# Fitting a minibinder to an AbiEii/AbiGii toxin family protein

A methionine, the very first residue of the target chain, sits at this site among helices, loops and a strand. The target is a nucleotidyl transferase AbiEii/AbiGii toxin family protein from Spirochaetota, and the binder is a 70-residue minibinder. Every structure and binding effect here comes from computer prediction, not from the bench.

Target sequence: MDFKQVLSLFIIDLNNHKIDYGLIGGFAMGLLGLNRSTVDLDFLINIDDISKVKNFLINIGYELLYESENVLQFVSPLSDFGEIDIIVAKREISLTMLKNIQKFTILNNSVEINVLSPEDIIGLKLQAIKNDKEREVIDLNDIKFLIKNHRLNLDKIKEYAKILNMKSYIDTIIEDVHNEN

Starting binder: MPYTFEQVEAYIRRGEYSDANFELILIARHGDGADRARARRYMPVFLRLYRDEPDLTPEQFLRRLKREAA

The predicted pose of the binder on its target:
Amino acid sequence: MDFKQVLSLFIIDLNNHKIDYGLIGGFAMGLLGLNRSTVDLDFLINIDDISKVKNFLINIGYELLYESENVLQFVSPLSDFGEIDIIVAKREISLTMLKNIQKFTILNNSVEINVLSPEDIIGLKLQAIKNDKEREVIDLNDIKFLIKNHRLNLDKIKEYAKILNMKSYIDTIIEDVHNEN
Amino acid sequence: MPYTFEQVEAYIRRGEYSDANFELILIARHGDGADRARARRYMPVFLRLYRDEPDLTPEQFLRRLKREAA
């Protein structure tokens, strides 16, 4: 399957079954204006919908490679999106992110896709940097791009950073972006 | 229905495995009950043969697919 075929089958299944989801990761960054090559799709999905989504992916030729209580990874050697990753939304913070989605149209306005807000994407990227410092190489650049190019609720971003004990980290980033012309 | 197992086999014989797989998926979504059930048996076998046995000829692939998904 090419990129268009994967999106046409999978996103339509998500929407038709009213799945509580939001696009994240590199493809979401592309829709938000930072284009980079990606062959993966990444989603935040409500825990209550995980069993349905597993079936949708199997029915379009993906195999479950890895599953934990927090993450599922699906792969296909016959798809241009060779990997589809799911973060399971089960805690109040992540479930609230799913209430603040933005809607985009893709494939010449033929498909509507839910995307996490830039503030919530930043929250997830701060968590990723905290968990794995090597993520900072890419995720810091993504955070700076979003702060620079979008009108963001900075108080929300600071609250995520406070929860993660990263308040000075985010304060430095915001100052750096505002001092750049 | 425009999607057929005859077309799946034709794609395989041409070495067009991505098109064959997509045809098979569309049979599984839009076929009648018997065709959907057959397509769902074929899909995991197709993927395994493609991934794990890259040296199969198209005719060997098709023979294995039919036998193992039967």
């Amino acid at each position: 399957m090419d990129f268009k075929q994967v999106l046409s089958l999978f996103i339509i299944d998500l929407n038709n079954h009213k799945i509580d989801y939001g696009l994240i990761g590199g493809f979401a960054m592309g829709l938000l204006g930072l284009n980079r090559s990606t062959v993966d799709l990444d989603f935040l999905i409500n825990i209550d919908d995980i069993s349905k989504v597993k079936n949708f992916l199997i029915n379009i030729g993906y195999e479950l490679l890895y599953e934990s209580e927090n993450v599922l990874q699906f792969v296909s050697p016959l798809s241009d999106f060779g990997e589809i990753d799911i973060i399971v939304a089960k805690r109040e913070i992540s479930l609230t992110m799913l209430k603040n989605i933005q809607k985009f149209t893709i494939l010449n306005n033929s498909v509507e896709i839910n995307v996490l807000s830039p503030e919530d994407i930043i929250g997830l990227k701060l968590q990723a940097i905290k968990n794995d410092k090597e993520r900072e190489v890419i995720d810091l650049n993504d955070i700076k791009f979003l702060i620079k190019n979008h009108r963001l609720n900075l108080d929300k971003i600071k609250e995520y950073a406070k929860i993660l004990n990263m308040k000075s980290y985010i304060d430095t980033i915001i100052e750096d972006v505002h001092n750049e012309n | 229905m425009p999607y057929t197992f005859e077309q799946v086999e034709a794609y395989i014989r041409r070495g067009e495995y991505s098109d064959a797989n997509f045809e098979l998926i569309l049979i599984a979504r839009h076929g009648d009950g018997a065709d959907r059930a057959r397509a769902r048996r074929y899909m995991p076998v197709f993927l395994r043969l493609y991934r794990d046995e890259p040296d199969l000829t198209p005719e060997q692939f098709l023979r294995r697919l039919k036998r193992e998904a039967a």

All changes are in the binder. Each mutant is built on and compared with the incumbent, the best design so far.

## Helix 2 and the nearby target surface

Problem: How would you describe the impact of Ile25Leu on binding?

Solution: Strongly negative, the prediction says. Binder Ile25, in helix 2, rests against target Met1 and Ile60, but the mutant cannot be placed reliably. Leucine is just as hydrophobic, so its different branching may matter in this setting.

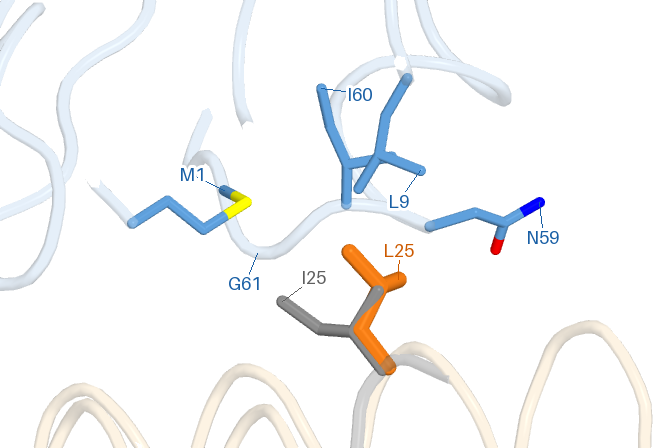
Ile25Leu overlaid on the earlier pose near target Met1, Leu9 and Ile60, with the old side chain gray, the new orange and target residues blue. Only one of the repeated predictions is pictured each time, with dashes for its possible hydrogen bonds; the text goes by what most predictions agree on, which may be fewer bonds.

Problem: Rank Tyr17Leu plus Ile25Leu against the incumbent: which binds more strongly?

Solution: The incumbent, by a wide predicted margin. Binder Tyr17, also in helix 2, only grazes target Leu78. The mutant's position is again uncertain, which Ile25Leu alone could account for.

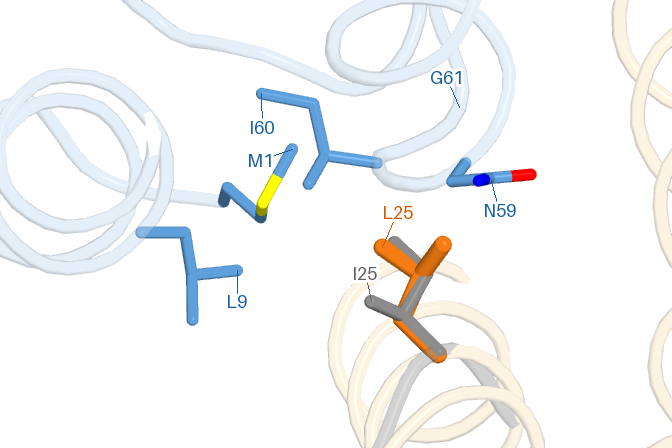
Ile25Leu overlaid on the earlier pose near target Met1 and Ile60.

Problem: True or false: Asn21Val with Arg51Gln would favor binding.

Solution: False; predicted binding falls sharply. Binder Asn21 in helix 2 touches target Leu78, and binder Arg51 in helix 3 forms a salt bridge with target Glu63. No dependable complex emerges. Neutral glutamine cannot keep the charge pair, but either change could be responsible.

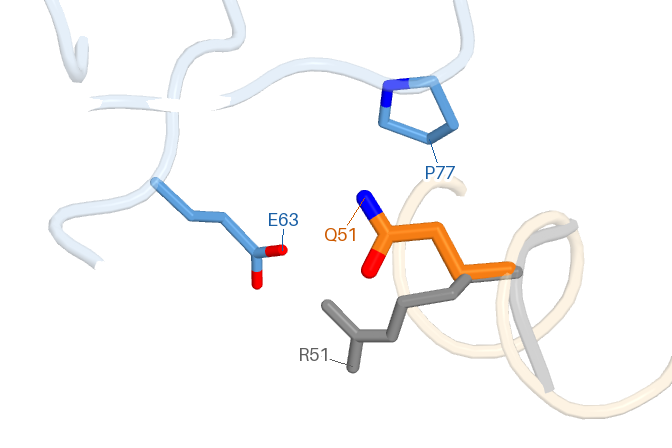
Arg51Gln overlaid on the earlier pose beside target Glu63 and Pro77.

Problem: Does Tyr17Leu with Asn21Tyr make the binder less effective?

Solution: No, it is predicted to be more effective, and both changes enter the incumbent. Binder Leu17 has no lasting contact. Binder Tyr21 keeps target Leu78, adds Ile60 and Phe81, and hydrogen-bonds to the Ile60 backbone. A hydrophobic ring with a polar tip plausibly suits this patch, though it is not tested alone.

Nearby, binder Ser18 trades its hydrogen bond to the target Met1 backbone for one to Asp80. Binder Ile25 shifts from target Met1 to Leu9, and binder Met43 leaves target Asn59.

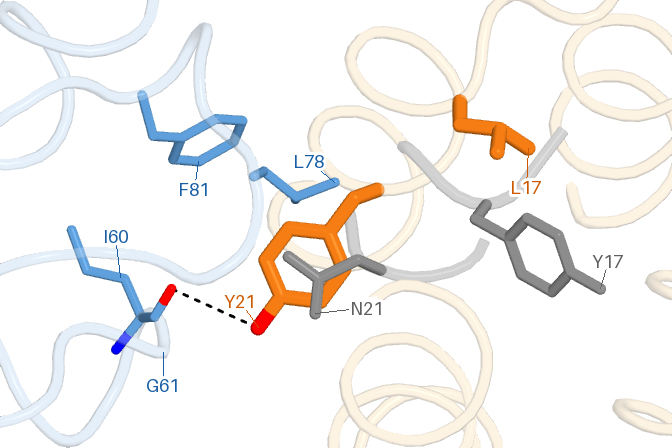
Asn21Tyr and Tyr17Leu with target Ile60, Leu78 and Phe81.

## The ends of helix 2

Problem: What is the impact of Asp19Ser with Arg29Phe?

Solution: Negligible, as modelled, so the incumbent stays. Binder Ser19 keeps aspartate's hydrogen bond to the target Met1 backbone but not its packing. Binder Arg29 lies on target Leu9 and pairs with Asp13, whereas Phe29 meets target Phe56 and Ile60. Binder Ile25 also loses target Leu9, and binder Arg51 its salt bridge. The new aromatic packing may offset these losses.

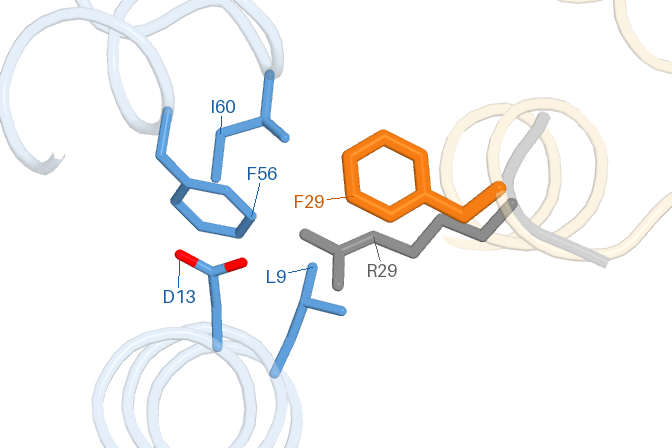
Arg29Phe among target Leu9, Asp13, Phe56 and Ile60.

Problem: Which binds more strongly, the incumbent or its Arg29Tyr, Leu47Val mutant?

Solution: The incumbent is predicted to be far stronger. Binder Leu47, in helix 3, covers target Gly61, Pro77 and Leu78, and the mutant has no trustworthy placement. Since a ring at binder position 29 was tolerated before, valine's shorter reach is a suspect, though tyrosine's hydroxyl could also interfere.

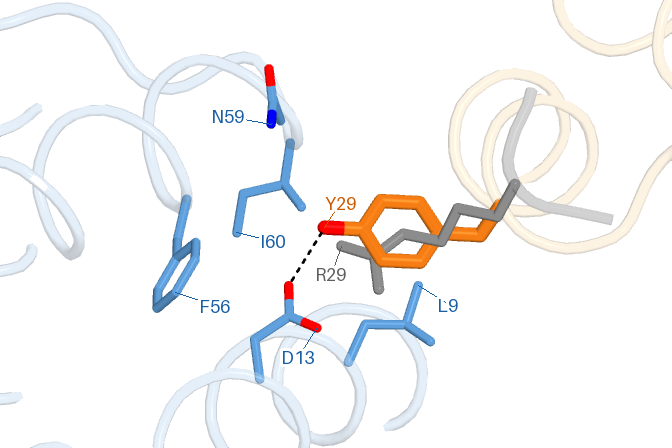
Arg29Tyr near target Leu9, Asp13 and Phe56.

Problem: True or false: Arg29Gly would favor binding.

Solution: False; it is expected to disfavor binding heavily. The complex becomes uncertain. Glycine can neither cover target Leu9 nor pair with Asp13, offers no substitute packing, and tends to loosen helices.

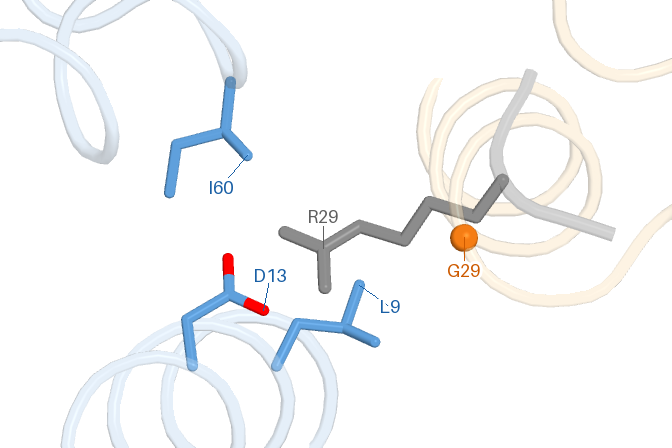
Arg29Gly near target Leu9, Asp13 and Ile60.

Problem: Do Ser18Asp and Phe22Leu leave the binder less effective?

Solution: Yes, in the prediction. Binder Ser18 hydrogen-bonds to target Asp80. Its aspartate replacement bonds to target Ser79 and the Asp80 backbone and touches Leu78, but brings negative charges together. Binder Phe22 spans target Met1, Gln5, Leu9 and Phe81, while leucine retains only Gln5. Repulsion, lost packing or both could be the cause.

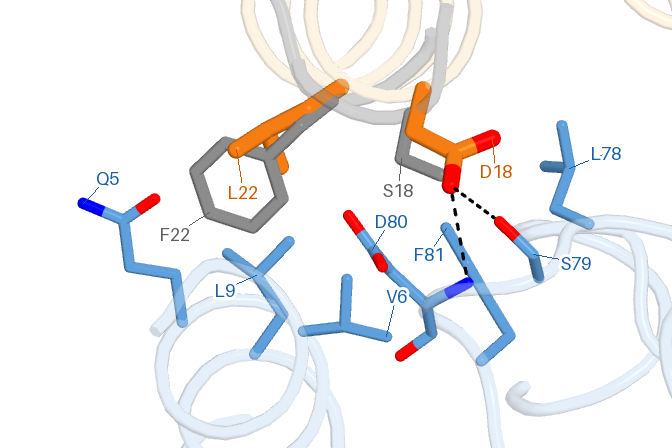
Ser18Asp and Phe22Leu with target Gln5, Ser79, Asp80 and Phe81.

## The hydrophobic patch and its rim

Problem: How do Leu47Phe and Tyr50Ile affect binding?

Solution: Negatively, the model suggests. Binder Phe47 keeps leucine's partners, target Gly61, Pro77 and Leu78. Binder Tyr50, also in helix 3, touches target Pro77 and Leu78, but isoleucine meets only Leu78. That loss may matter, or the ring at binder position 47 may fit less well.

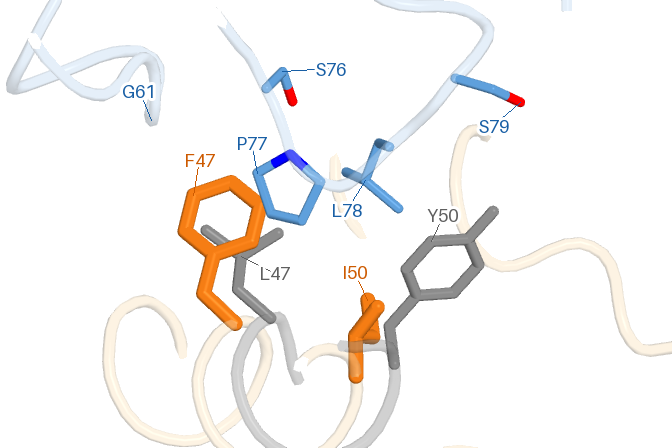
Leu47Phe and Tyr50Ile against target Gly61, Pro77 and Leu78.

Problem: How does Tyr21Asp with Phe22His rank against the incumbent?

Solution: Far below it in predicted strength, with no clear binding arrangement. The binder's original rings together cover target Met1, Gln5, Leu9, Ile60, Leu78 and Phe81. Charged aspartate and polar histidine probably suit this largely oily surface poorly.

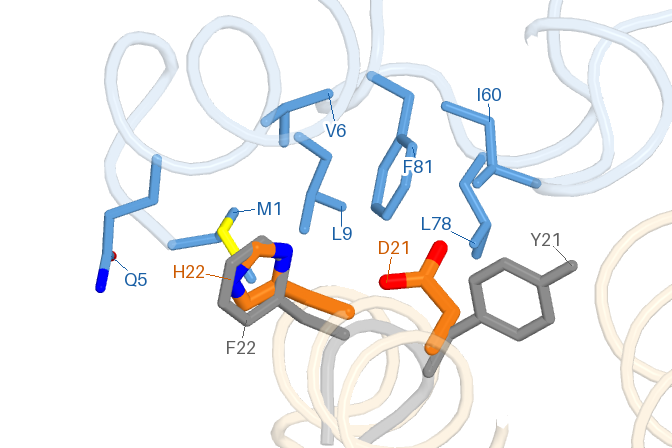
Tyr21Asp and Phe22His overlaid on the earlier pose near target Met1, Ile60, Leu78 and Phe81.

Problem: True or false: Ser18Leu with Arg29Leu would favor binding.

Solution: False; computed binding is much weaker, and the placement is unreliable. Leucines can supply neither binder Ser18's hydrogen bond to target Asp80 nor binder Arg29's salt bridge to target Asp13. Their separate costs are unknown.

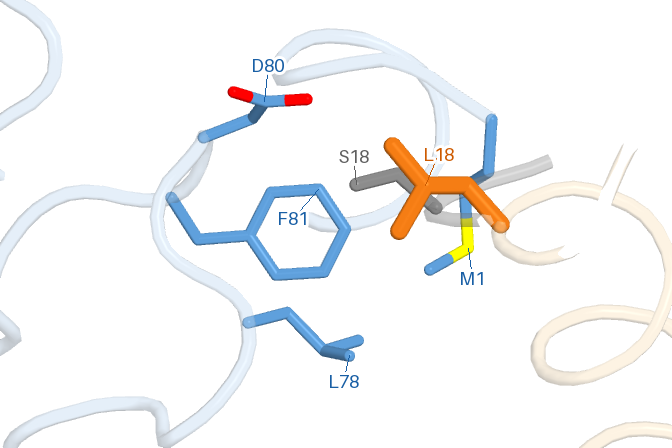
Ser18Leu near target Met1, Leu78 and Asp80.

Problem: Does Ile25Leu make the current incumbent less effective?

Solution: No, it is predicted to be about equally effective, and it is not kept. Either side chain touches target Leu9, Ile60 and Phe81. This change was very costly in the starting design, so perhaps binder Tyr21 now steadies the interface enough to accept it.

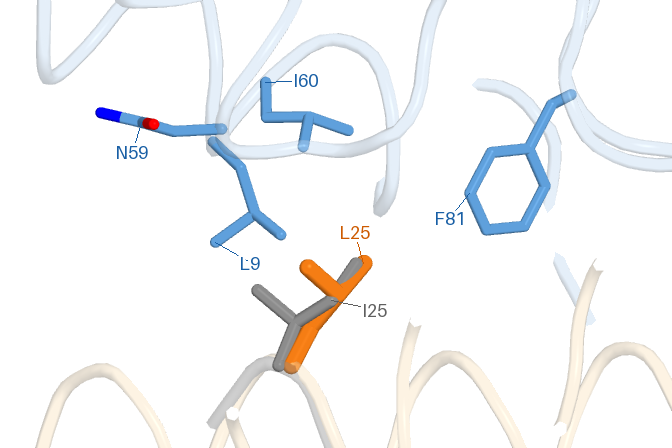
Ile25Leu with target Leu9, Ile60 and Phe81.

## Helix 3 and the contacts around target Met1

Problem: What impact do Asp19Glu and Arg51Lys have?

Solution: A positive one, as computed, and both are carried forward. Binder Glu19 preserves the packing and backbone hydrogen bond at target Met1. Binder Lys51 keeps the salt bridge to target Glu63 and also lies against Pro77. That added contact may help, but neither change is isolated.

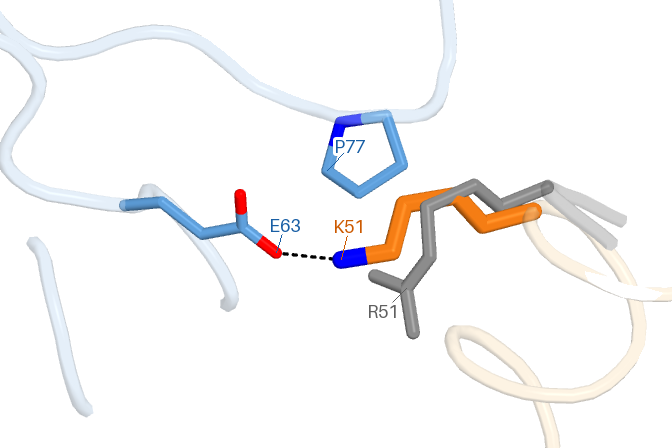
Arg51Lys beside target Glu63 and Pro77.

Problem: Rank Leu47Asn plus Lys51Arg against the incumbent.

Solution: The incumbent is predicted to bind much more strongly, and the mutant finds no convincing position. Arginine paired with target Glu63 in earlier designs, so suspicion falls mainly on binder Asn47, a polar group where leucine covered target Gly61 and Leu78.

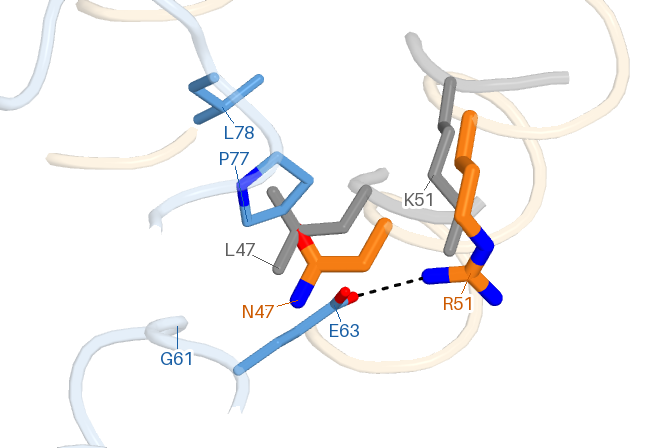
Leu47Asn and Lys51Arg near target Gly61, Glu63, Pro77 and Leu78.

Problem: True or false: Phe22Met would favor binding.

Solution: False; predicted binding hardly moves, and the incumbent stands. Binder Met22 gives up target Phe81 but keeps Met1, Gln5, Val6 and Leu9. A long, flexible hydrophobic chain can apparently stand in for the ring.

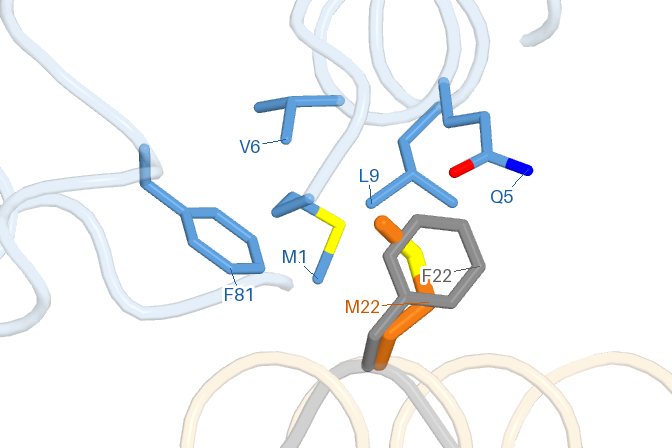
Phe22Met among target Met1, Gln5, Val6, Leu9 and Phe81.

Problem: Does Tyr50Val render the binder less effective?

Solution: No, more effective in the model, and it becomes the incumbent. Binder Val50 touches target Pro77 and Leu78 just as tyrosine did, so the ring seems dispensable. Binder Glu19 now sits near the like-charged target Asp80. The contacts do not explain the gain.

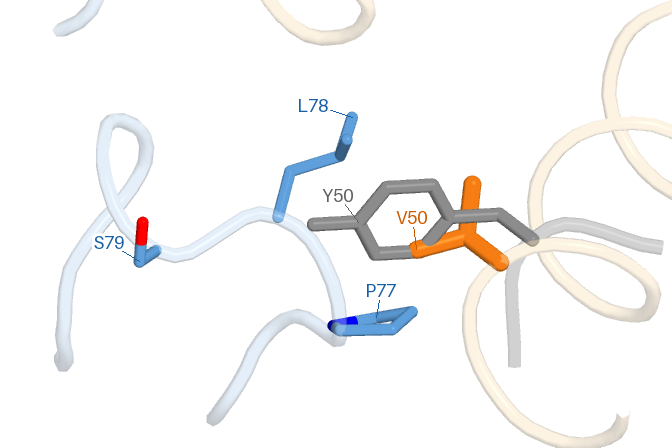
Tyr50Val against target Pro77 and Leu78.

Problem: How would you describe the impact of Phe22Met with Ile25Leu?

Solution: Positive, by prediction, and both are kept. Binder Met22 adds target Val6 to the Met1, Gln5 and Leu9 that phenylalanine touches in this incumbent. Binder Leu25 retains target Leu9, Ile60 and Phe81. Each change was roughly neutral alone in an earlier incumbent, so the gain may reflect their joint fit or the changed background.

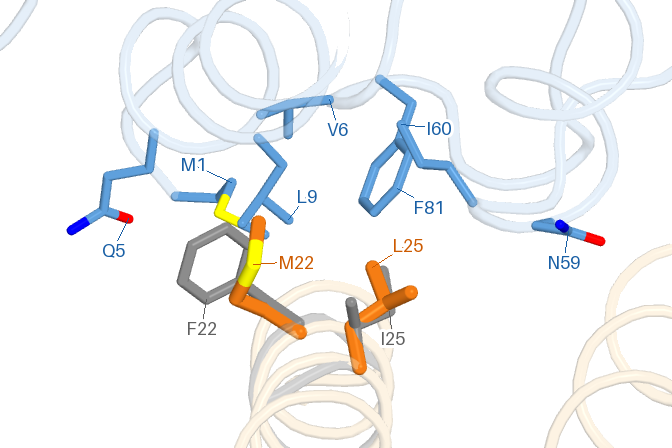
Phe22Met and Ile25Leu with target Met1, Val6, Leu9, Ile60 and Phe81.

## The whole interface

This last mutant is the best overall, with a confidently modelled interface and far better predicted binding than the start. It carries Tyr17Leu, Asp19Glu, Asn21Tyr, Phe22Met, Ile25Leu, Tyr50Val and Arg51Lys.

Final binder: MPYTFEQVEAYIRRGELSEAYMELLLIARHGDGADRARARRYMPVFLRLVKDEPDLTPEQFLRRLKREAA

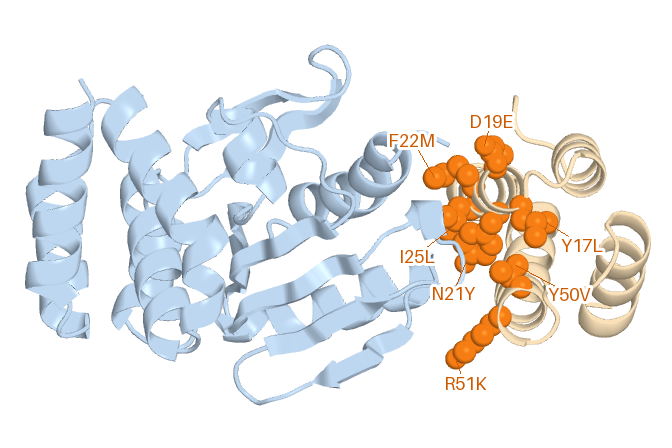
The final complex, with the target pale blue, the binder pale orange and the changed side chains as orange spheres.

The predictions favor a hydrophobic center. In helix 2, binder Tyr21 covers target Leu78 and Phe81 while bonding to the Ile60 backbone, and binder Met22 and Leu25 extend the packing across target Met1, Val6, Leu9 and Ile60. In helix 3, binder Leu47 and a compact Val50 cover target Pro77 and Leu78.

At the rim, they favor binder Ser18 for target Asp80, binder Glu19 for the target Met1 backbone, and binder Lys51 for target Glu63. Binder position 29 seems to need a large side chain, either arginine reaching target Asp13 or possibly phenylalanine packing nearby.

They disfavor glycine at binder position 29. Less certainly, since these came in pairs, they argue against short or polar replacements at binder positions 21, 22 and 47, aspartate or leucine at 18, and losing the positive charge at 51.